Design review: a helical minibinder against a STAS domain-containing protein

The target is a STAS domain-containing protein from Phycisphaerae, possibly one domain of a longer chain.

Target sequence: MTSHPFDQNMDQAIESTTFGDVSIVGFQTGSLLDESLVRALESTALNAAVTVDRPKLIVDFEGVVHLTSAALGALLTIRREVEGRQGILILASLSPAIDEVFDIACLRPVFAFAANRSAAIDLCQA

Starting binder sequence: SSEEERKKYLIKQFEEMKEDMDELIERYKEEAKEADEEEKEELEEIIELFENFKERLDKRIAELQQ

This is the structural model for those sequences.
């Protein structure tokens, strides 16, 4: 019958907002970025990126307590789409533990980072 | 001590990430079988990145257990 497979939304702990032409995706405090949340992140971020030229996208990790390898995979997919459209992707507000994951993965030079959401916005507008 | 508790926490997190990574690598390998040549090349680079990451996680876990 309907082609609407998702009732979601939900607000499945994904928070989406904009500041000017910058799209911002965030999470509820305590998020573990499990499989379901990772799919929501990827879907939300890709939808924001494909609707504009030169997308400006921030993923704000404030409150995220654990990062999965699926989340890293999703971020690489998002980065490819955003940069393929000559946009910018900034990962903001990483805790020290999550920052260490990017270091171990050797992904620190692959992404752009900011200390918090406000700094990430500034980078998008530079 | 609280340092030992933090090491146990990190080890647990890294072990869980390693398990998750095995499934992810297999999924990318399956996607690569049906991808065009450019997409396949990109997936193979990501697979290698995650295989190296898994090795680095093993090393980091061993360091924490000492």
């Amino acid at each position: 019958m309907t082609s609407h497979p998702f009732d979601q939304n939900m607000d499945q702990a994904i928070e989406s907002t904009t500041f000017g032409d910058v799209s911002i995706v965030g999470f509820q405090t305590g998020s573990l970025l499990d499989e379901s949340l990772v799919r929501a992140l990827e879907s939300t971020a890709l939808n924001a990126a494909v609707t504009v030229d030169r997308p400006k996208l921030i993923v704000d990790f404030e409150g995220v307590v654990h990062l999965t390898s699926a989340a890293l995979g999703a971020l690489l997919t998002i980065r490819r789409e955003v940069e393929g459209r000559q946009g910018i992707l900034i990962l903001a507000s990483l805790s020290p533990a999550i920052d260490e994951v990017f270091d171990i993965a050797c992904l620190r030079p692959v992404f752009a980072f900011a200390a918090n959401r406000s700094a990430a916005i500034d980078l998008c507008q530079a | 001590s609280s340092e030992e508790e933090r090491k146990k926490y990190l080890i647990k997190q890294f072990e869980e990430m390693k398990e998750d990574m095995d499934e992810l690598i297999e999924r990318y390998k399956e996607e690569a079988k049906e991808a065009d040549e450019e997409e396949k090349e990109e997936l193979e680079e990501i697979i290698e990145l995650f295989e190296n990451f898994k090795e680095r996680l093993d090393k980091r876990i061993a360091e924490l257990q000492q």

The structures and the binding effects described here all come from a computational model; they are likely, but nobody has checked them by experiment.

The first candidate puts asparagine in place of Arg56 in the starting design, which is the first incumbent, or best design so far. From what the model says, this edit likely diminishes binding, and the incumbent stays. Arg56 is on the binder's second helix, where it lies against the target's Ile104 and Cys106. Asparagine still touches Ile104 and its side chain hydrogen-bonds to that residue's backbone, but Cys106 is left uncovered. The binder's Gln13 also loses its hydrogen bond to the target's His66. A likely reason is reach: asparagine is shorter than arginine and covers less surface.

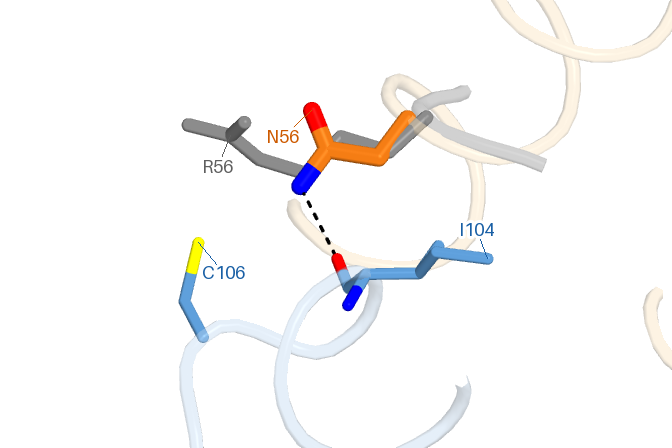
Asparagine in place of the binder's Arg56, with the old side chain in gray, the new one in orange and the target's Ile104 and Cys106 in blue. Here and below, any dashes link polar atoms that lie close in one sampled model; the description keeps to bonds found in a majority of the models.

The next candidate has aspartate in place of Arg60. What this edit does, basically, is reduce predicted binding, and by a wide margin, so the incumbent stays. Arg60 sits near the end of the second helix, forming a salt bridge with the target's Glu100 and resting on Ile104. With aspartate there, the model no longer settles on a way to dock the binder. The probable cause is charge, since a negative side chain now faces the negative Glu100 and the two should repel.

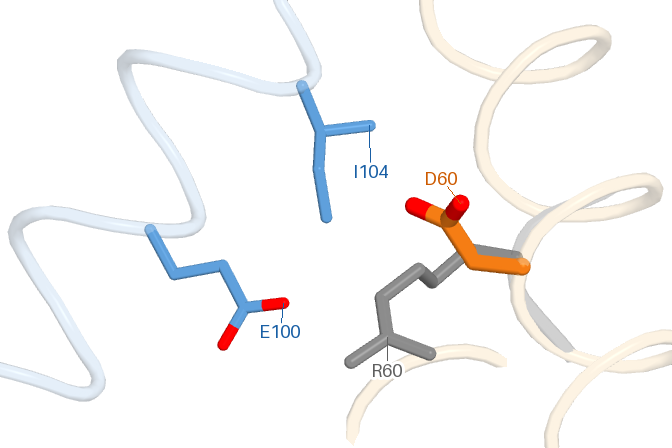
Aspartate in place of the binder's Arg60, laid onto the earlier design's pose, near the target's Glu100 and Ile104.

Then comes phenylalanine in place of Leu24, on the first helix. Relative to the incumbent, this candidate is predicted to bind about the same, and it is not carried forward. Leu24 lies against the target's Ser69. The larger phenylalanine reaches Ala70 and Gly73 as well, and the binder's Phe53 picks up the target's Val101. Meanwhile the binder's Arg56 gives up its packing on Ile104 for a hydrogen bond to that residue's backbone. The extra contact brings no clear predicted gain, perhaps because of that exchange.

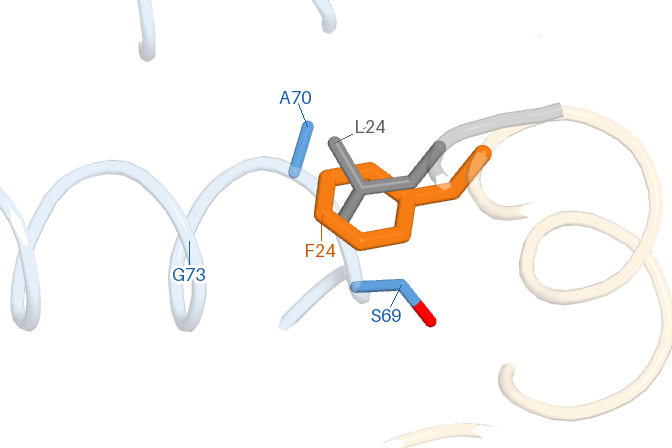
Phenylalanine in place of the binder's Leu24, with the target's Ser69, Ala70 and Gly73.

Two edits arrive together in the next candidate: arginine in place of Glu16 and tryptophan in place of Phe53. The predicted interface for the pair is likely far worse than that of the incumbent, which stays. Glu16, on the first helix, only grazes the target's His66. Phe53, on the second, is buried against the target's Leu72, Ile104 and Ala105. The model finds no dependable placement for the edited binder. Tryptophan's extra bulk in a filled spot is a natural suspect, but this candidate alone cannot separate it from the charge change at position 16.

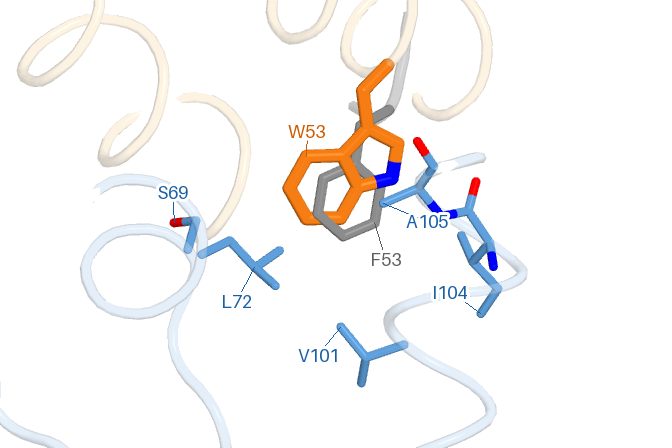
Tryptophan in place of the binder's Phe53, with the target's Ser69, Leu72, Val101, Ile104 and Ala105.

Position 53 is tested alone next, with tyrosine in place of Phe53. In our computational screen, this edit was predicted to weaken binding severely, and the incumbent stays. Tyrosine is phenylalanine with a hydroxyl group added, yet the docked arrangement over the target's Leu72, Ile104 and Ala105 is no longer predicted with any confidence. The likely problem is polarity: the hydroxyl would have to sit among mostly greasy neighbors.

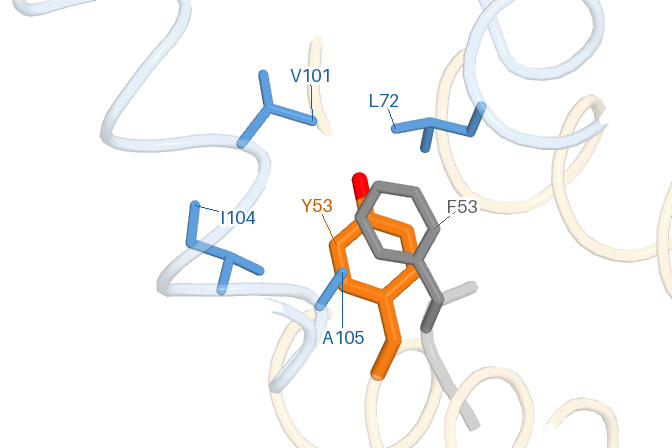
Tyrosine in place of the binder's Phe53, with the target's Leu72, Val101, Ile104 and Ala105.

The next candidate combines asparagine in place of Asp20 with phenylalanine in place of Arg56. Computed against the incumbent, the outcome is strongly negative for predicted binding, and the pair is dropped. Asp20, on the first helix, hydrogen-bonds to the target's Ser69, while Arg56 covers the target's Ile104 and Cys106. Neither contact can be read reliably in the edited version, because the model does not commit to a pose. The pair removes a negative charge and a positive one, and nothing here shows which loss matters more.

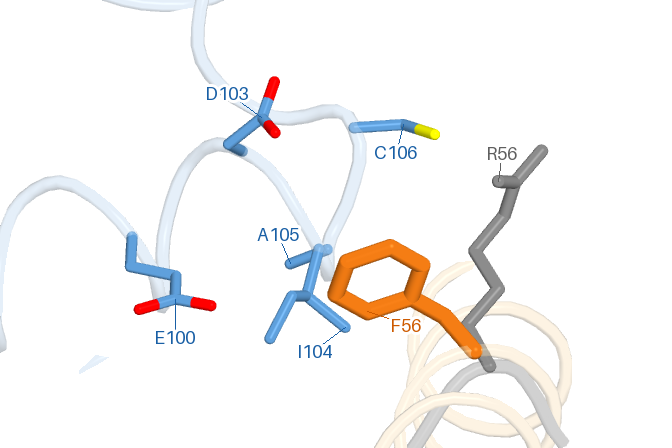
Phenylalanine in place of the binder's Arg56, laid onto the earlier design's pose, near the target's Glu100, Asp103, Ile104, Ala105 and Cys106.

Another pair follows: tryptophan in place of Asp20 and tyrosine in place of Phe50. From what the model says, the two together likely diminish binding by a large amount, and the incumbent stays. Asp20 has its hydrogen bond to the target's Ser69, and Phe50, midway along the second helix, lies on the target's Leu72 and Gly73. With both changed, the predicted docking falls apart. Swapping a small charged side chain for a very large ring is a drastic change, but the tyrosine may share the blame.

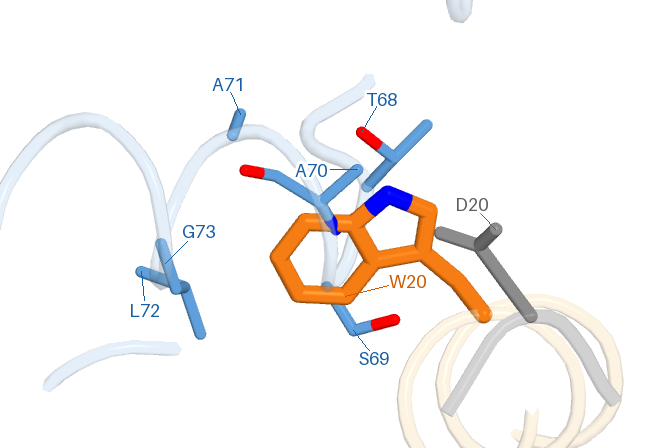
Tryptophan in place of the binder's Asp20, laid onto the earlier design's pose, near the target's Thr68, Ser69, Ala70, Ala71, Leu72 and Gly73.

Position 50 then gets an edit of its own, tryptophan in place of Phe50. What it does, basically, is reduce predicted binding, though less drastically than the preceding pair, and the incumbent stays. Tryptophan keeps phenylalanine's contacts with the target's Leu72 and Gly73 and adds Ser69 and Leu76. On contacts alone it should look better, so they do not explain the result. One possibility is that the larger ring fits only at some cost to its surroundings.

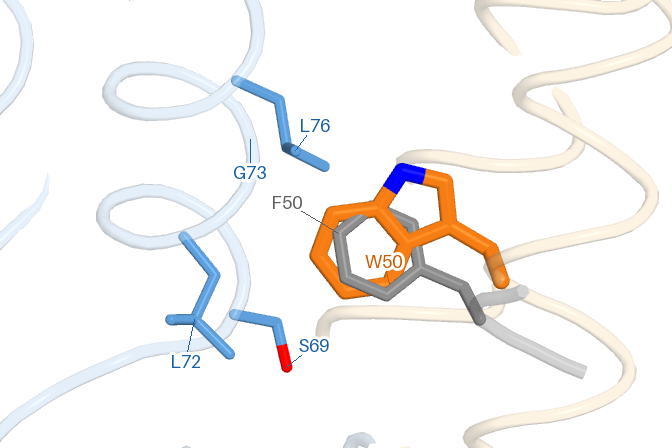
Tryptophan in place of the binder's Phe50, with the target's Ser69, Leu72, Gly73 and Leu76.

Next is methionine in place of Leu24. Relative to the incumbent, this candidate is predicted to bind less well, and it is set aside. Methionine holds leucine's contact with the target's Ser69 and extends to Ala70, and the binder's Phe53 gains the target's Val101. Again the contacts grow while the prediction declines, and they offer no explanation. Methionine is more flexible than leucine, so the cost of holding it still may play a part.

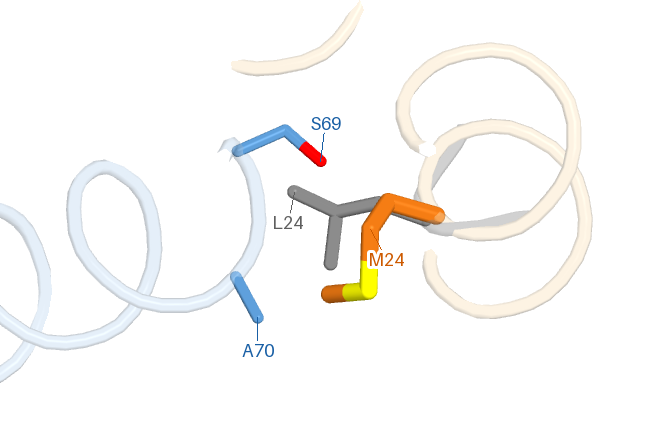
Methionine in place of the binder's Leu24, with the target's Ser69 and Ala70.

The following candidate carries tyrosine in place of Phe14, on the first helix. Its predicted interface is likely better than that of the incumbent, and it becomes the new incumbent. Phe14 packs against the target's Glu100 and Ile104; tyrosine keeps Ile104 but no longer packs on Glu100. Elsewhere, the binder's Phe53 now reaches the target's Val101. A reasonable inference is that this spot tolerates a polar group on the ring, in contrast to position 53, though the contacts do not fully account for the gain.

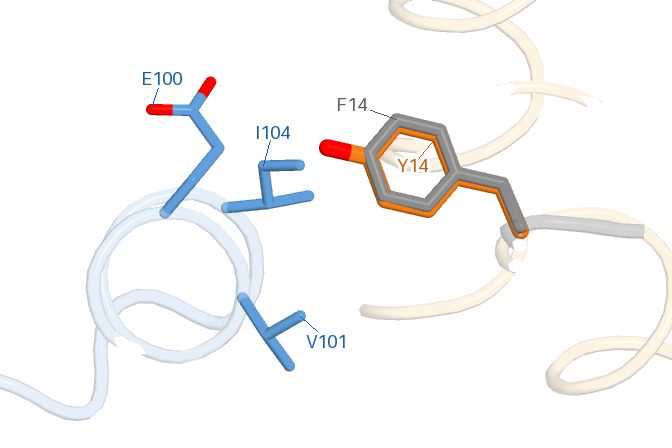
Tyrosine in place of the binder's Phe14, with the target's Glu100, Val101 and Ile104.

Position 60 returns with proline in place of Arg60. In our computational screen, this edit was predicted to leave binding about unchanged, so the incumbent stays. Proline has no charge, and the salt bridge to the target's Glu100 disappears, though contact with Ile104 remains. The binder's Met21 also loses its packing on the target's Ser69. It seems, then, that the salt bridge is not essential to the prediction, whereas the reversed charge of aspartate was very costly.

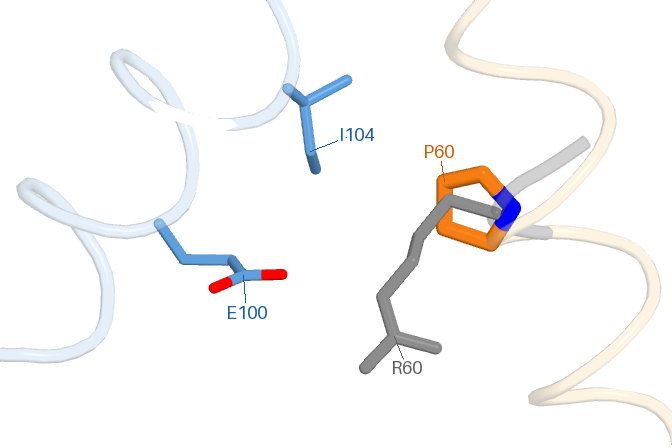
Proline in place of the binder's Arg60, with the target's Glu100 and Ile104.

The same position takes tyrosine in place of Arg60 next. Computed against the incumbent, the outcome is negative for predicted binding, and the edit is not kept. Tyrosine exchanges the salt bridge for a hydrogen bond to the target's Glu100 and still rests on Ile104. The binder's Arg56 even gains side-chain hydrogen bonds to the backbone of the target's Ile104 and Ala105. Nothing in these contacts accounts for the decline, particularly since proline held level with fewer of them.

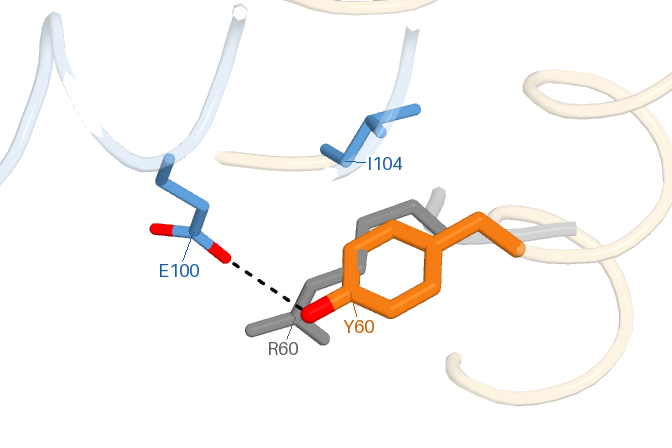
Tyrosine in place of the binder's Arg60, with the target's Glu100 and Ile104.

The next edit is near the start of the second helix, with phenylalanine in place of Glu42. From what the model says, this edit likely enhances binding, by a large margin, and the candidate becomes the incumbent. Glu42 forms a salt bridge with the target's Arg80. Phenylalanine gives that up but packs on Leu76, Thr77 and Arg80 of the target. The binder's Glu39 now pairs with Arg80, and its Ile46 touches Leu76. The likely advantage is that a greasy ring covers this patch while a neighboring acid still answers the arginine's charge.

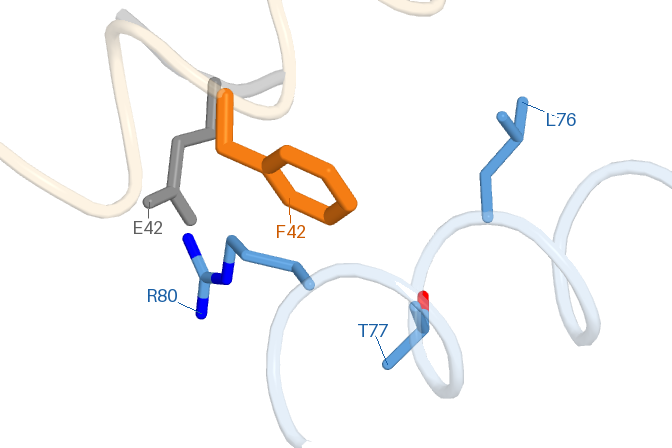
Phenylalanine in place of the binder's Glu42, with the target's Leu76, Thr77 and Arg80.

Glycine in place of Asp36 comes next, in the loop joining the two helices. What this edit does, basically, is leave predicted binding about as it was, and the incumbent stays. Neither the aspartate nor the glycine has a lasting contact with the target. The simplest reading is that the position lies outside the interface, so losing its charge there matters little.

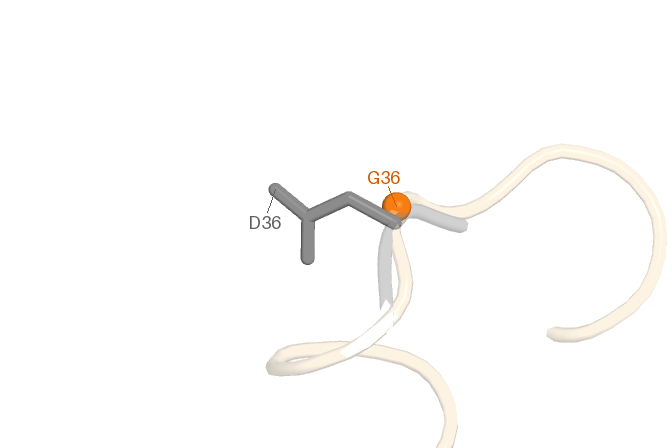
Glycine in place of the binder's Asp36, with no target residue close enough to be drawn.

The next candidate pairs serine in place of Asp20 with tryptophan in place of Arg56. Relative to the incumbent, it is predicted to bind far less well, and it is dropped. In this incumbent Asp20 only brushes the target's Ser69, while Arg56 still covers Ile104 and Cys106. The model cannot place the edited binder with confidence. Losing arginine's charge for a bulky ring may be part of the trouble, but the two edits cannot be told apart.

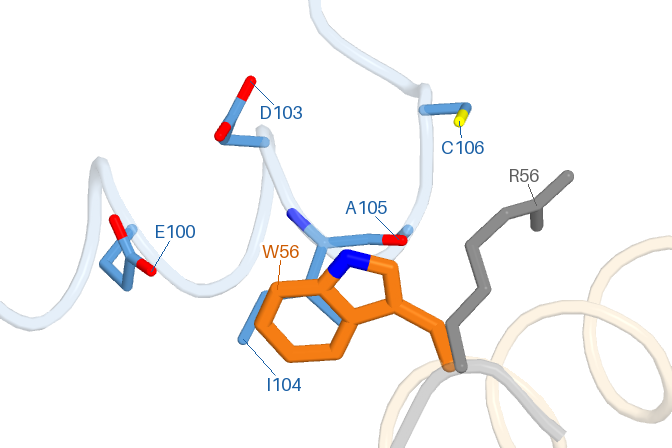
Tryptophan in place of the binder's Arg56, laid onto the earlier design's pose, near the target's Glu100, Asp103, Ile104, Ala105 and Cys106.

Lysine in place of Tyr14 and alanine in place of Arg56 are tried together next. The predicted interface is likely far worse than that of the incumbent, which stays. Lysine makes only slight contact with the target's Glu100 and Ile104, where tyrosine packed firmly on Ile104. Alanine keeps Ile104 but loses Cys106. Two hydrogen bonds also go: Gln13 to the target's His66, and the one from Met17's backbone to the target's Ser69. Both edits strip away contact surface, which probably contributes, in unknown shares.

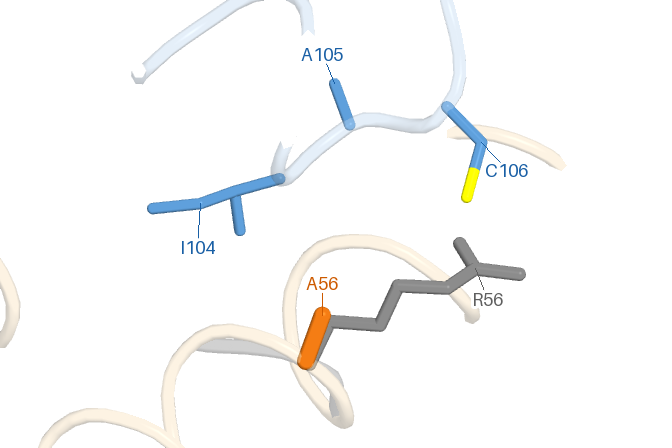
Alanine in place of the binder's Arg56, with the target's Ile104, Ala105 and Cys106.

Another pair joins alanine in place of Met21, on the first helix, to leucine in place of Ile46, on the second. In our computational screen, the two together were predicted to strengthen binding, and the candidate becomes the incumbent. Alanine scarcely meets the target's Ser69, which methionine packed against, while leucine keeps isoleucine's contact with Leu76. Around them, the binder's Met17 gains Thr68, Phe50 gains Ser69, and Leu49 trades Leu107 for Leu76; Phe42 lets go of Leu76. The smaller alanine may let the helices settle closer, but the credit cannot be divided.

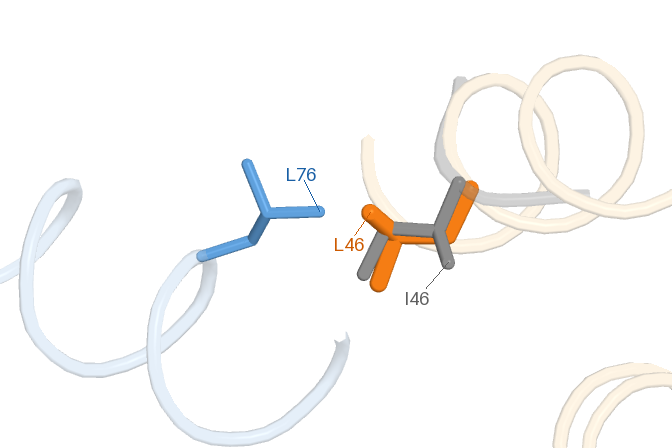
Leucine in place of the binder's Ile46, with the target's Leu76.

Two first-helix edits follow, phenylalanine in place of Glu16 and alanine in place of Glu19. Computed against the incumbent, the outcome is about flat for predicted binding, and neither is carried forward. Glu16 just grazes the target's His66, whereas phenylalanine packs on Thr68. Position 19 has no lasting contact either way. The binder's Asp20 gains side-chain hydrogen bonds to the backbone of the target's Ser69 and Ala70. Why these additions bring no gain is not evident from the contacts.

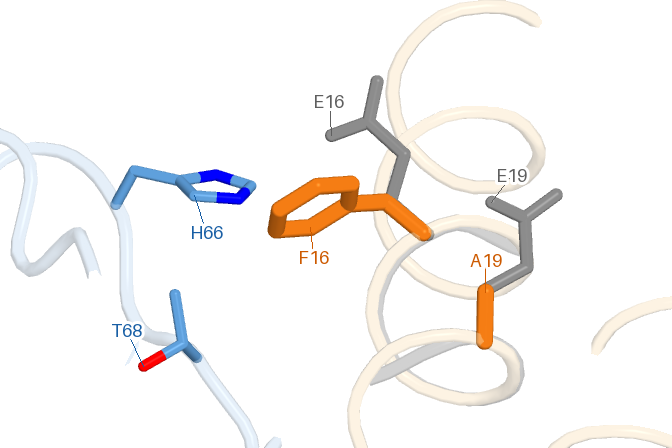
Phenylalanine in place of the binder's Glu16 and alanine in place of its Glu19, with the target's His66 and Thr68.

The next candidate has aspartate in place of Glu38, early in the second helix. From what the model says, this edit likely has almost no effect on binding, and the incumbent stays. Glu38 forms a salt bridge with the target's Arg80; with the shorter aspartate, that is replaced by a hydrogen bond from the binder's own backbone to Arg80. The binder's Glu39 and Phe42 also engage Arg80 in the incumbent, which may be why the change costs little.

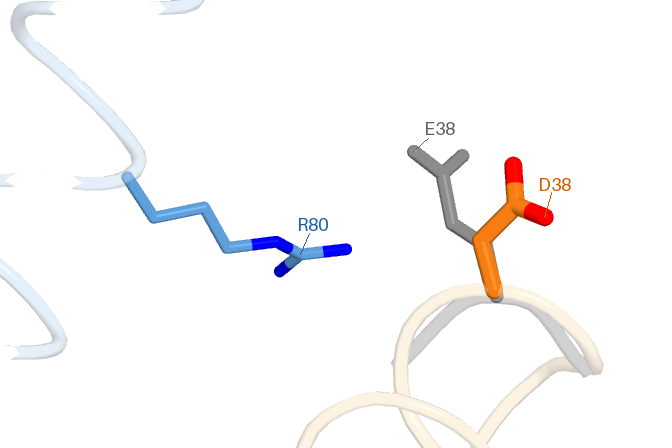
Aspartate in place of the binder's Glu38, with the target's Arg80.

The overall best is therefore the candidate with tyrosine at 14, alanine at 21, phenylalanine at 42 and leucine at 46, predicted to bind far better than the starting design.

Final binder sequence: SSEEERKKYLIKQYEEMKEDADELIERYKEEAKEADEEEKEFLEELIELFENFKERLDKRIAELQQ

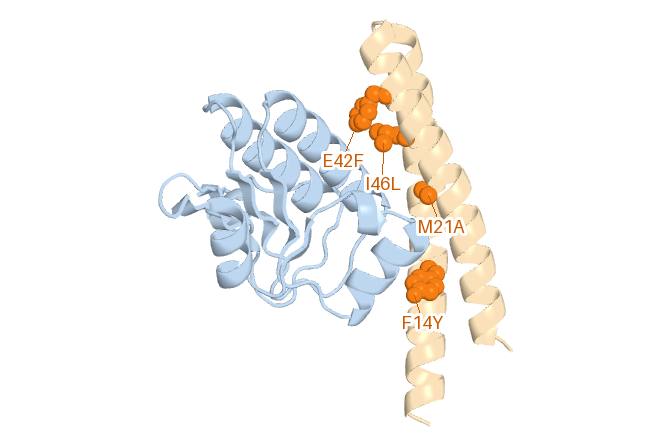
The whole final complex, with the target in pale blue, the binder in pale orange and the side chains that differ from the start as orange spheres.

What this target wants, as far as the predictions go, is a greasy ridge along the binder's second helix with charges at its edges. The center is Phe53, against the target's Leu72, Val101, Ile104 and Ala105. Phenylalanine is favored there: tyrosine alone was very costly, and tryptophan failed in company with another edit. Phe50 is also best left alone, since tryptophan was worse despite added contacts and tyrosine was tried only in a failing pair.

Around the target's Leu76, Thr77 and Arg80, the predictions favor a large greasy side chain at 42, with acids at 38 and 39 to answer the arginine. Leucine at 46 suits Leu76, although its benefit was never separated from that of alanine at 21.

At 14, an aromatic side chain is favored, with tyrosine ahead of phenylalanine; lysine appeared only in a failing pair. At 24, leucine does as well as phenylalanine and better than methionine. Arginine at 56 is worth keeping: asparagine alone was worse, and every other replacement sat in a pair that fared far worse. At 60, avoid a negative charge facing the target's Glu100. Arginine is a sound choice, but proline's level result warns against treating its salt bridge as indispensable.

Asp20 is an open question, because each of its replacements came with a second edit and every such pair did badly; leaving it alone is the cautious course. Positions 16, 19 and 36 look more forgiving, though arginine at 16 was part of a failure. The broadest caution is that added contacts did not reliably improve the prediction. Fit and polarity at the buried positions deserve attention before sheer contact does.